# Fitting a minibinder to a Xenorhabdus carrier domain

The site on this carrier domain-containing protein from Xenorhabdus posed a mixed chemical problem: exposed hydrophobic side chains lay among charged groups and beside a polar loop. A binder had to cover the former without stranding the latter. All structures and outcomes here are unverified predictions from a model, not measurements.

Target: MNKYISVVCEELSAILFIEKNGIDEKSSLINELGADSLDVIDLSFNLSKKLKITMPTKSVFAHANDILPESCLARLLDGDILTHEGKGLLIHSCYRYTEEQLNAINTLGDVFGETNVHNWASLCQAVCESNGKSADEVIIGEIEKYCSGILAKS

Starting 94-residue binder: SEEEEEEREFAREFLRRFLALILKHAKEDPDVDLEEVERVIARNEEKLRGEVTVEDVEEAIRDLRKVMSERARGSLGMFRELLEYIREEMRRRR

Structure prediction before any mutation:
Amino acid sequence: MNKYISVVCEELSAILFIEKNGIDEKSSLINELGADSLDVIDLSFNLSKKLKITMPTKSVFAHANDILPESCLARLLDGDILTHEGKGLLIHSCYRYTEEQLNAINTLGDVFGETNVHNWASLCQAVCESNGKSADEVIIGEIEKYCSGILAKS
Amino acid sequence: SEEEEEEREFAREFLRRFLALILKHAKEDPDVDLEEVERVIARNEEKLRGEVTVEDVEEAIRDLRKVMSERARGSLGMFRELLEYIREEMRRRR
């Protein structure tokens, strides 16, 4: 078992008062486990403290909106609707969204609802292994790498 | 209106729970001036005596980001996006 998955499950069990063996890596926090925004923030505080990392200050697409030129951003999003390339950003991000999850993700709002234990564990692992980068630095670097890649192929 | 009343009920409950959550984590954080955090919490708790708005919640988040540790600022930064997501989901359920 990935230790980051175990840590996320342990913290969620404590926050939501559910048995740890009732939580698996595909369990979405909000849509399936019933977490609300304060539960997610409680998790974020606990993970930050336990793993000694910083957590993201913005979502992937909020960071993308801040750092990308309009022409690149327009390839990822049509309003709040994710394009094919926008979904590709999620797959290649440190959150490691899967194609299975993307079947239920069409809008930016869907991203929050469908974010699961595997996604949080993947973020934590990437930041811990980043040799001292903050979560924002990891996410920003991945957005830049992904967008350079899609522009090189067009 | 019913939508406005729901929003105020959400904001009051959110503010109460948020301040309690921040205090919990501030007590466990060695990098925080707990006395300063407690003063900011107390100032924002006064808002619970009256009508609470979403703006009051946003102000509380901004105030506490200033006095919490660098590690906590990440978690508090995401609050705004998660708050908007939950408010939108509340509206869709109707």

Binder helix 1 ran along target Asp36, Leu38, Asp42, Phe45 and Lys49. Helix 4 shared that hydrophobic surface and reached target Ser59 and Phe112. Each variant was made from the best design so far, called the template. Residues below are the binder's unless marked as the target's.

## Variant 1

The model suggested that Glu28Tyr, Arg71Ile, Ser75Leu and Met78Phe left affinity far lower than before. Tyr28 gave up the salt bridge to target Lys49, and Leu75 the hydrogen bond to target Ser44. Phe78 reached target Phe112, but that added contact apparently could not compensate.

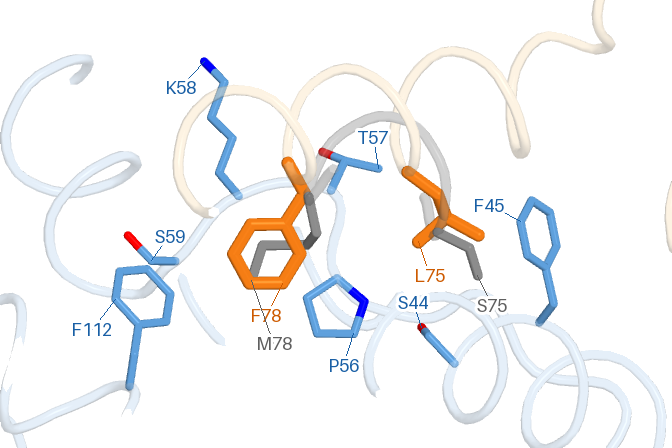
Met78Phe and Ser75Leu near target Phe45 and Phe112, with old side chains gray, new ones orange and target residues blue. Only one of the repeated predictions is pictured each time, with dashes for its possible hydrogen bonds; the text counts only contacts that most of the models share.

## Variant 2

With Arg17Lys, Ala72Arg, Gly74Tyr and Ser75Leu in place, the target was predicted to be engaged far worse than by the template. Lys17 preserved the salt bridge to target Asp36, so suspicion fell on helix 4, where three residues grew and Leu76 lost touch with target Phe45.

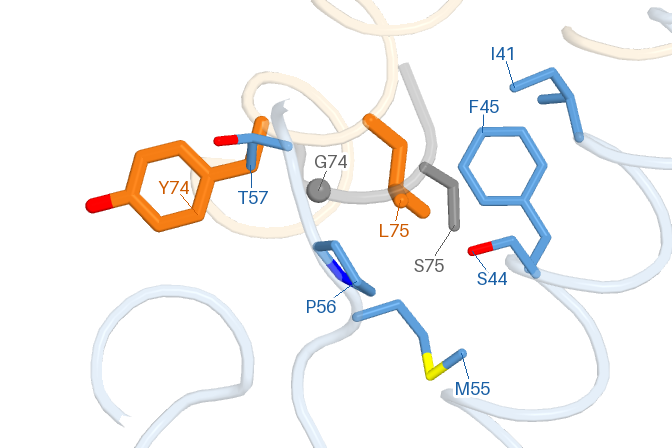
Ser75Leu and Gly74Tyr near target Ser44, Phe45 and Thr57.

## Variant 3

Predicted binding after Arg17Pro, Leu21Phe and Glu81His was much weaker. Pro17 lost the salt bridge to target Asp36, and proline generally disturbs helices. His81 rested against target Lys58 without glutamate's hydrogen bonds to target Ser59.

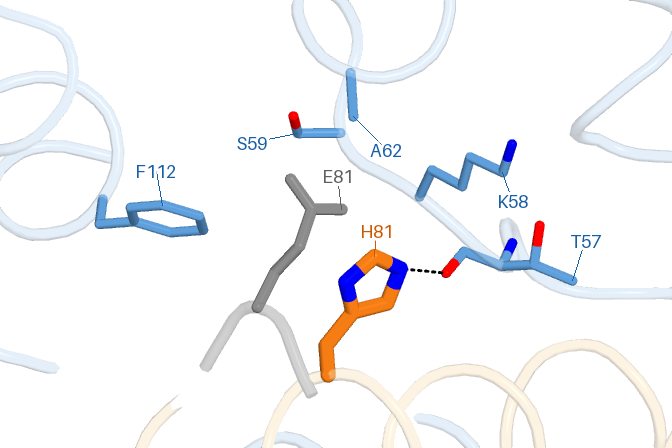
Glu81His near target Lys58 and Ser59.

## Variant 4

For Phe14Tyr, Arg17Glu, Arg71Leu and Glu81Ser, the prediction was a setback. Glu17 put a negative charge beside target Asp36, probably turning attraction into repulsion. Ser81 made no lasting contact, and the binder shifted on the target.

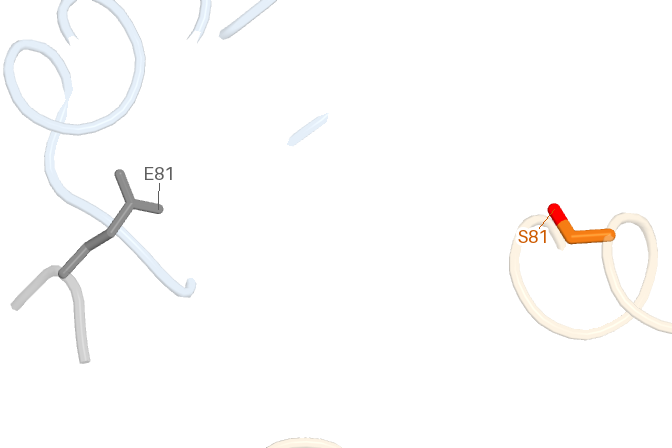
Glu81Ser, with the old binder laid onto the new pose and no target residue near enough to draw.

## Variant 5

Here Arg17Phe, Phe18Gln, Glu28Lys and Glu81Asp sharply lowered predicted binding. Phe17 could not pair with target Asp36, Gln18 left target Leu38, and Lys28 faced the like charge of target Lys49. Asp81 kept its charge but seemed too short to hydrogen-bond with target Ser59.

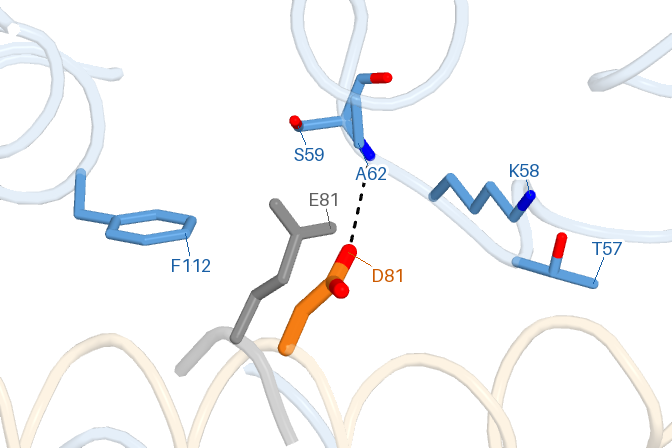
Glu81Asp near target Thr57, Lys58 and Ser59.

## Variant 6

When Arg8Lys, Glu36Ala, Gly74Ala and Tyr85Leu were introduced, predicted binding improved. Positions 8 and 36 lay outside the interface. Leu85 kept only target Phe112 of tyrosine's partners, while Ala74, like glycine, just grazed the target loop. Alanine may have steadied helix 4, but the contacts offered no clear explanation. All four mutations entered the template.

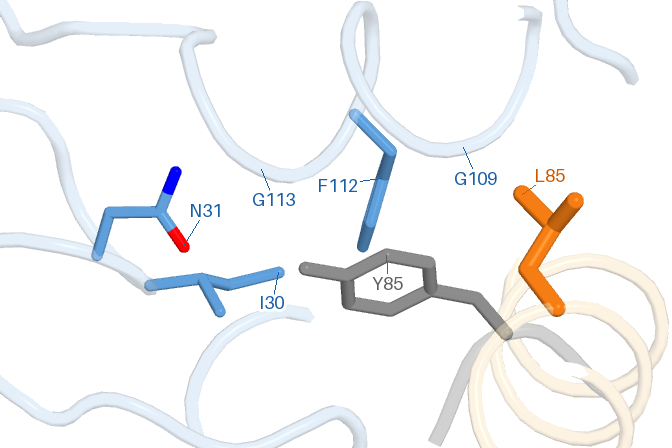
Tyr85Leu near target Ile30 and Phe112.

## Variant 7

The model suggested that Ile22Phe, Glu81Lys and Leu82Val left affinity far lower. Lys81 lost the hydrogen bond to target Ser59. The shorter Val82 held target Ile41 but no longer reached target Ser37, Val40 or Phe112, and the binder shifted.

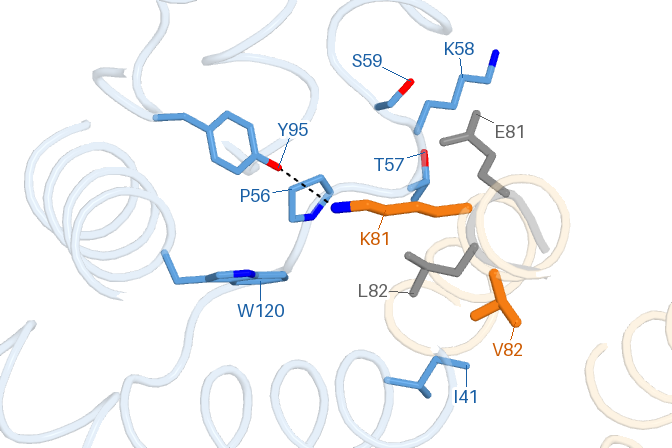
Glu81Lys and Leu82Val near target Ile41, Thr57 and Ser59.

## Variant 8

With His25Phe, Glu28Leu, Gly77Gln and Met78Gly in place, predicted engagement was far worse. The model could not place this binder reliably, so its contacts were unknown. The mutations had removed the polar partners of target Asp42 and Lys49, along with the methionine beside target Pro56.

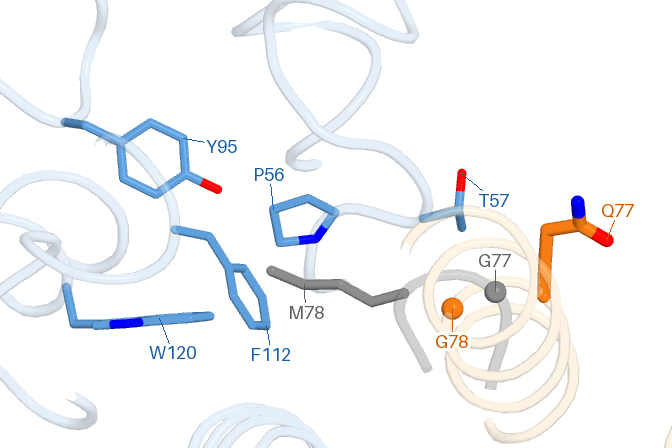
Met78Gly and Gly77Gln near target Pro56, Thr57 and Trp120.

## Variant 9

Predicted binding after Glu28Asp, Ser75Lys, Phe79Ile and Glu81Tyr was much weaker. Asp28 still paired with target Lys49, but the binder moved. Ile79 lost phenylalanine's hold on target Leu38 and Ile41, Lys75 only brushed target Phe45, and Tyr81 made no hydrogen bond to target Ser59.

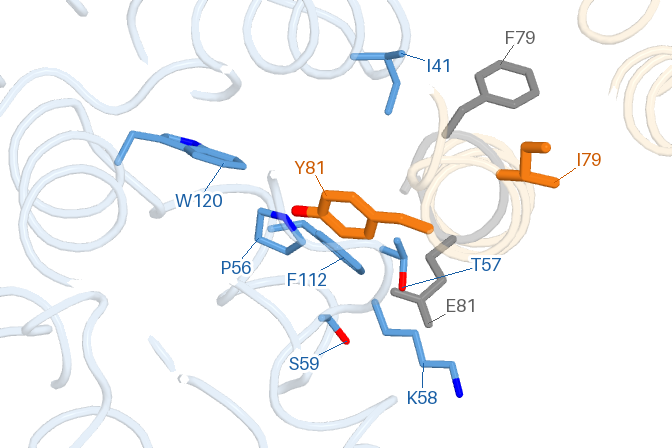
Glu81Tyr and Phe79Ile near target Ile41, Lys58 and Ser59.

## Variant 10

For Leu21Ile, Ala74Val, Ser75Ala and Phe79Trp, the prediction was a large setback. Ala75 kept target Phe45 but lost target Ser44. Trp79, like isoleucine before it, found no stable contact, suggesting that the space beside target Leu38 and Ile41 suited phenylalanine's shape.

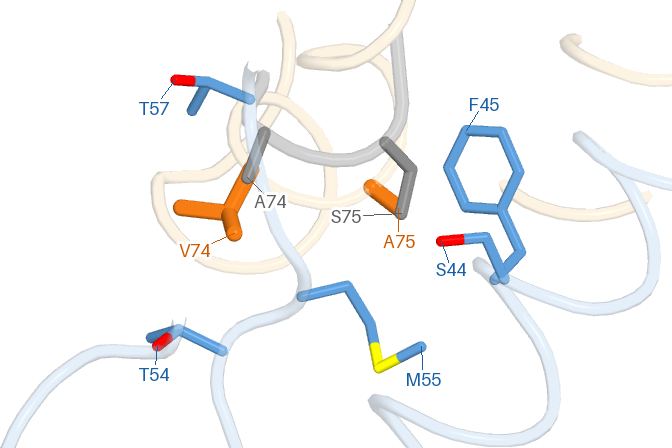
Ser75Ala and Ala74Val near target Ser44, Phe45 and Met55.

## Variant 11

Here Ala74Phe, Met78Ile and Leu82Trp lowered predicted binding. Ile78 lost the backbone hydrogen bond to target Thr57 and the contacts with target Pro56 and Trp120. Despite its size, Trp82 no longer touched target Ser37 or Ile41.

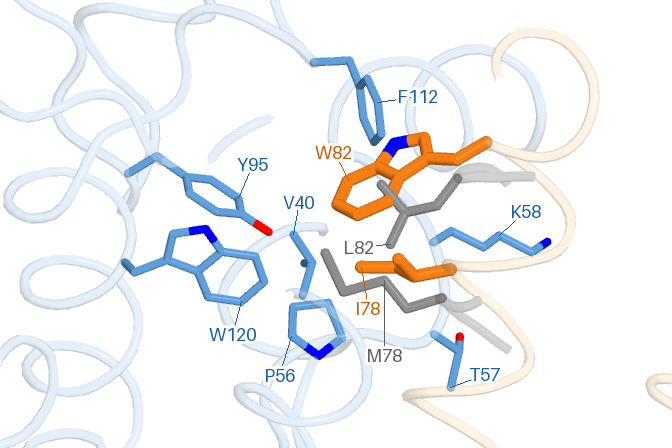
Met78Ile and Leu82Trp near target Val40, Lys58 and Phe112.

## Variant 12

When Phe14Tyr, His25Asn, Ala74Ser and Gly77Lys were introduced, predicted binding declined. Tyr14 gained a hydrogen bond to target Ser37, but Asn25 lost histidine's bond to target Asp42. That may have been a poor trade, although no mutation was isolated.

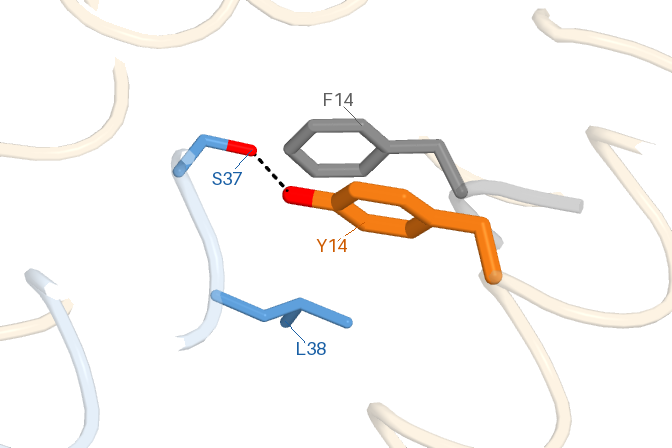
Phe14Tyr near target Ser37 and Leu38.

## Variant 13

The model suggested that Phe14Thr alone left affinity higher than before. Phenylalanine had lain against target Ser37 and Leu38, whereas threonine merely skimmed the latter. Phe79 now reached target Ser37, so removing the ring may have let helix 4 settle differently. Thr14 joined the template.

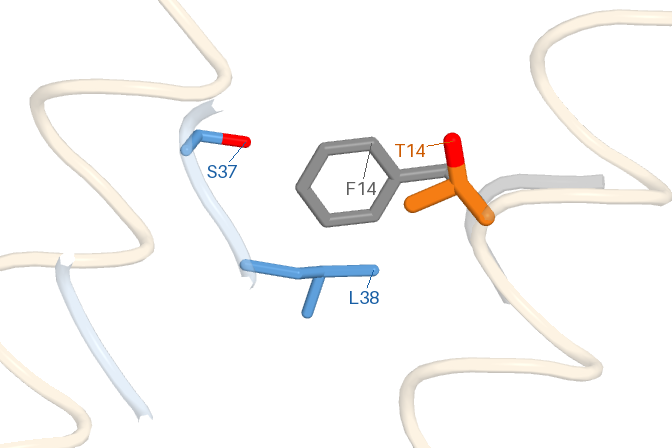
Phe14Thr near target Ser37 and Leu38.

## Variant 14

With Arg17Tyr, Leu21Ile and Arg71Met in place, predicted engagement was far worse. Met71 retained arginine's contacts with target Lys52 and Ile53. Tyr17 still covered target Leu38 but forfeited the salt bridges to target Asp36 and Asp39, the likeliest cost.

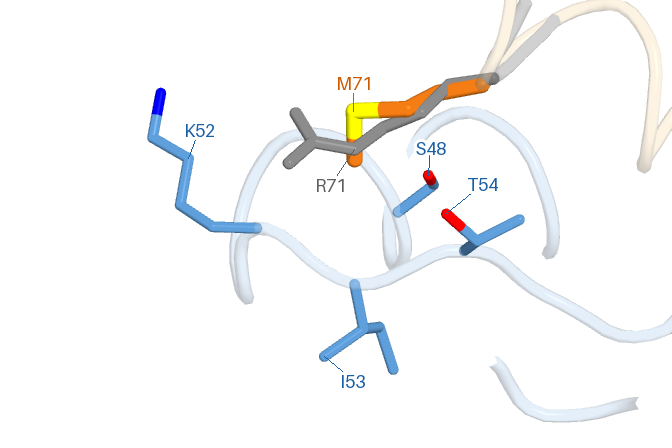
Arg71Met near target Ser48, Lys52 and Ile53.

## Variant 15

Predicted binding after Glu28Met, Met68Trp, Ser75Glu and Leu82Ser was much weaker. Met28 could not pair with target Lys49, and the small, polar Ser82 left target Ser37, Val40 and Ile41. Glu75 kept the hydrogen bond to target Ser44, though it placed a charge against target Phe45.

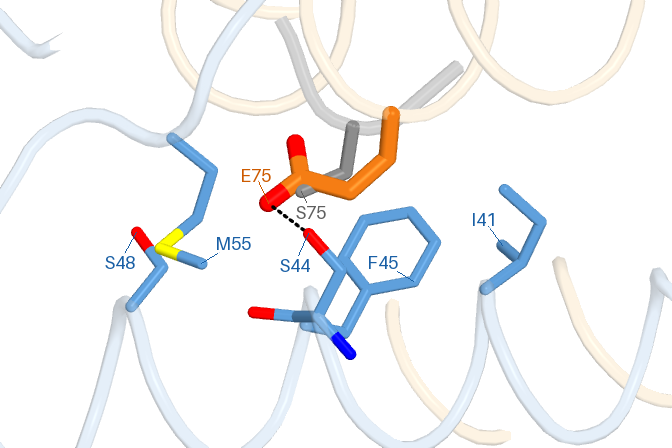
Ser75Glu near target Ser44 and Phe45.

## Variant 16

For Ile22Leu, Arg71Asn, Glu81Pro and Leu82His, the prediction was a large setback. Asn71 gained hydrogen bonds to target Ser48 and Thr54. However, Pro81 lost those to target Ser59 and probably strained helix 4, while His82 withdrew from target Val40 and Ile41.

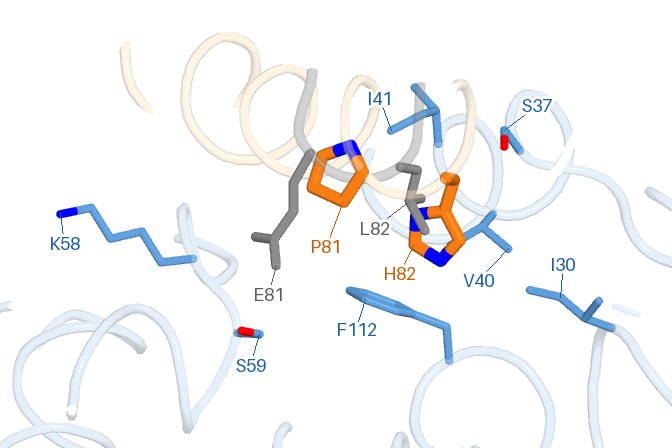
Leu82His and Glu81Pro near target Val40, Ser59 and Phe112.

## Variant 17

Here Thr14Leu kept predicted binding about steady. Leucine restored contact with target Leu38 to no evident benefit, suggesting that this position contributed little grip. The template kept threonine.

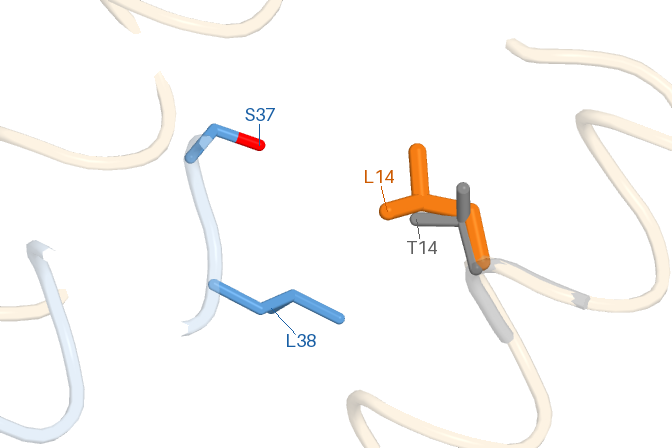
Thr14Leu near target Ser37 and Leu38.

## Variant 18

When Val54Phe, Ser75Val and Leu82Met were introduced, predicted binding improved. Phe54 lay away from the target. Val75 gave up the hydrogen bond to target Ser44 but still touched it and target Phe45, and added target Ile41. Met82 released target Ile41 while keeping target Ser37, Val40 and Phe112. Compact valine may have fitted where longer side chains and alanine had not, though its share was not isolated. All three mutations were kept.

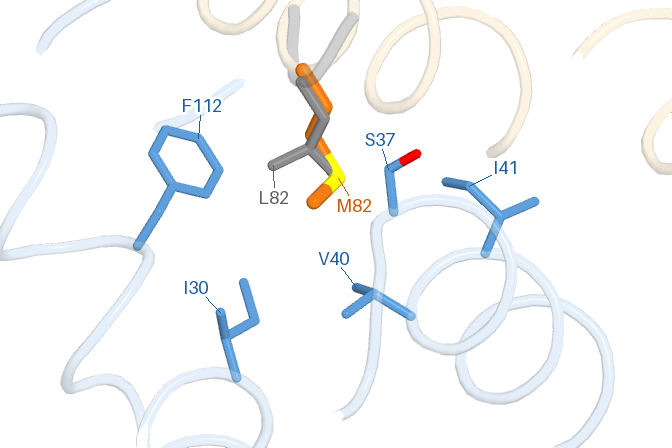
Leu82Met near target Ser37, Val40 and Phe112.

## The final design

Variant 18 was the overall best, with a confidently modelled interface and far better predicted binding than the start. It carried Arg8Lys, Phe14Thr, Glu36Ala, Val54Phe, Gly74Ala, Ser75Val, Leu82Met and Tyr85Leu.

Final binder: SEEEEEEKEFARETLRRFLALILKHAKEDPDVDLEAVERVIARNEEKLRGEVTFEDVEEAIRDLRKVMSERARAVLGMFREMLELIREEMRRRR

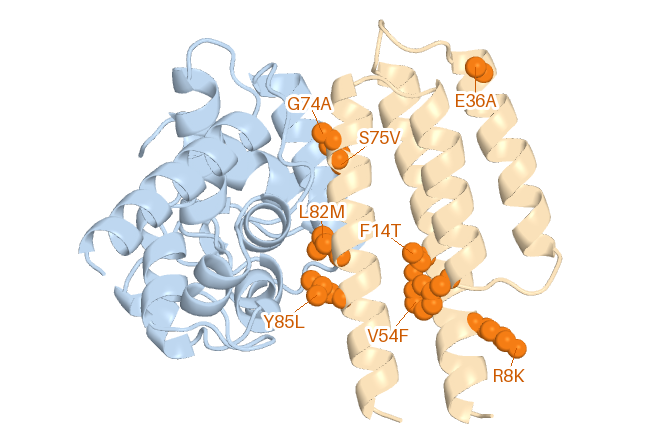
The final complex, with the target pale blue, the binder pale orange and side chains that differ from the start as orange spheres.

## What this target wants

Since most mutations came in groups, these preferences are largely inferred.

On helix 1, the predictions favored complementary polar partners: Arg17 for target Asp36 and Asp39, Lys24 and His25 for target Asp42, and Glu28 for target Lys49. On helix 4, they favored Glu81, as no replacement reproduced its hydrogen bonds to target Ser59.

Between these anchors, they favored well-fitted hydrophobic side chains: Phe18 and Phe79 at target Leu38, Leu21 and Val75 at target Ile41, Ile22 and Ala72 at target Phe45, Met78 along the target loop, and Met82 and Leu85 at target Phe112. Position 74 did best as alanine, and position 14 as threonine or leucine.

The predictions argued against like charges facing target Asp36 or Lys49, proline in the contact helices, aromatic rings at 14, long side chains at 75, and short, polar or very bulky ones at 82.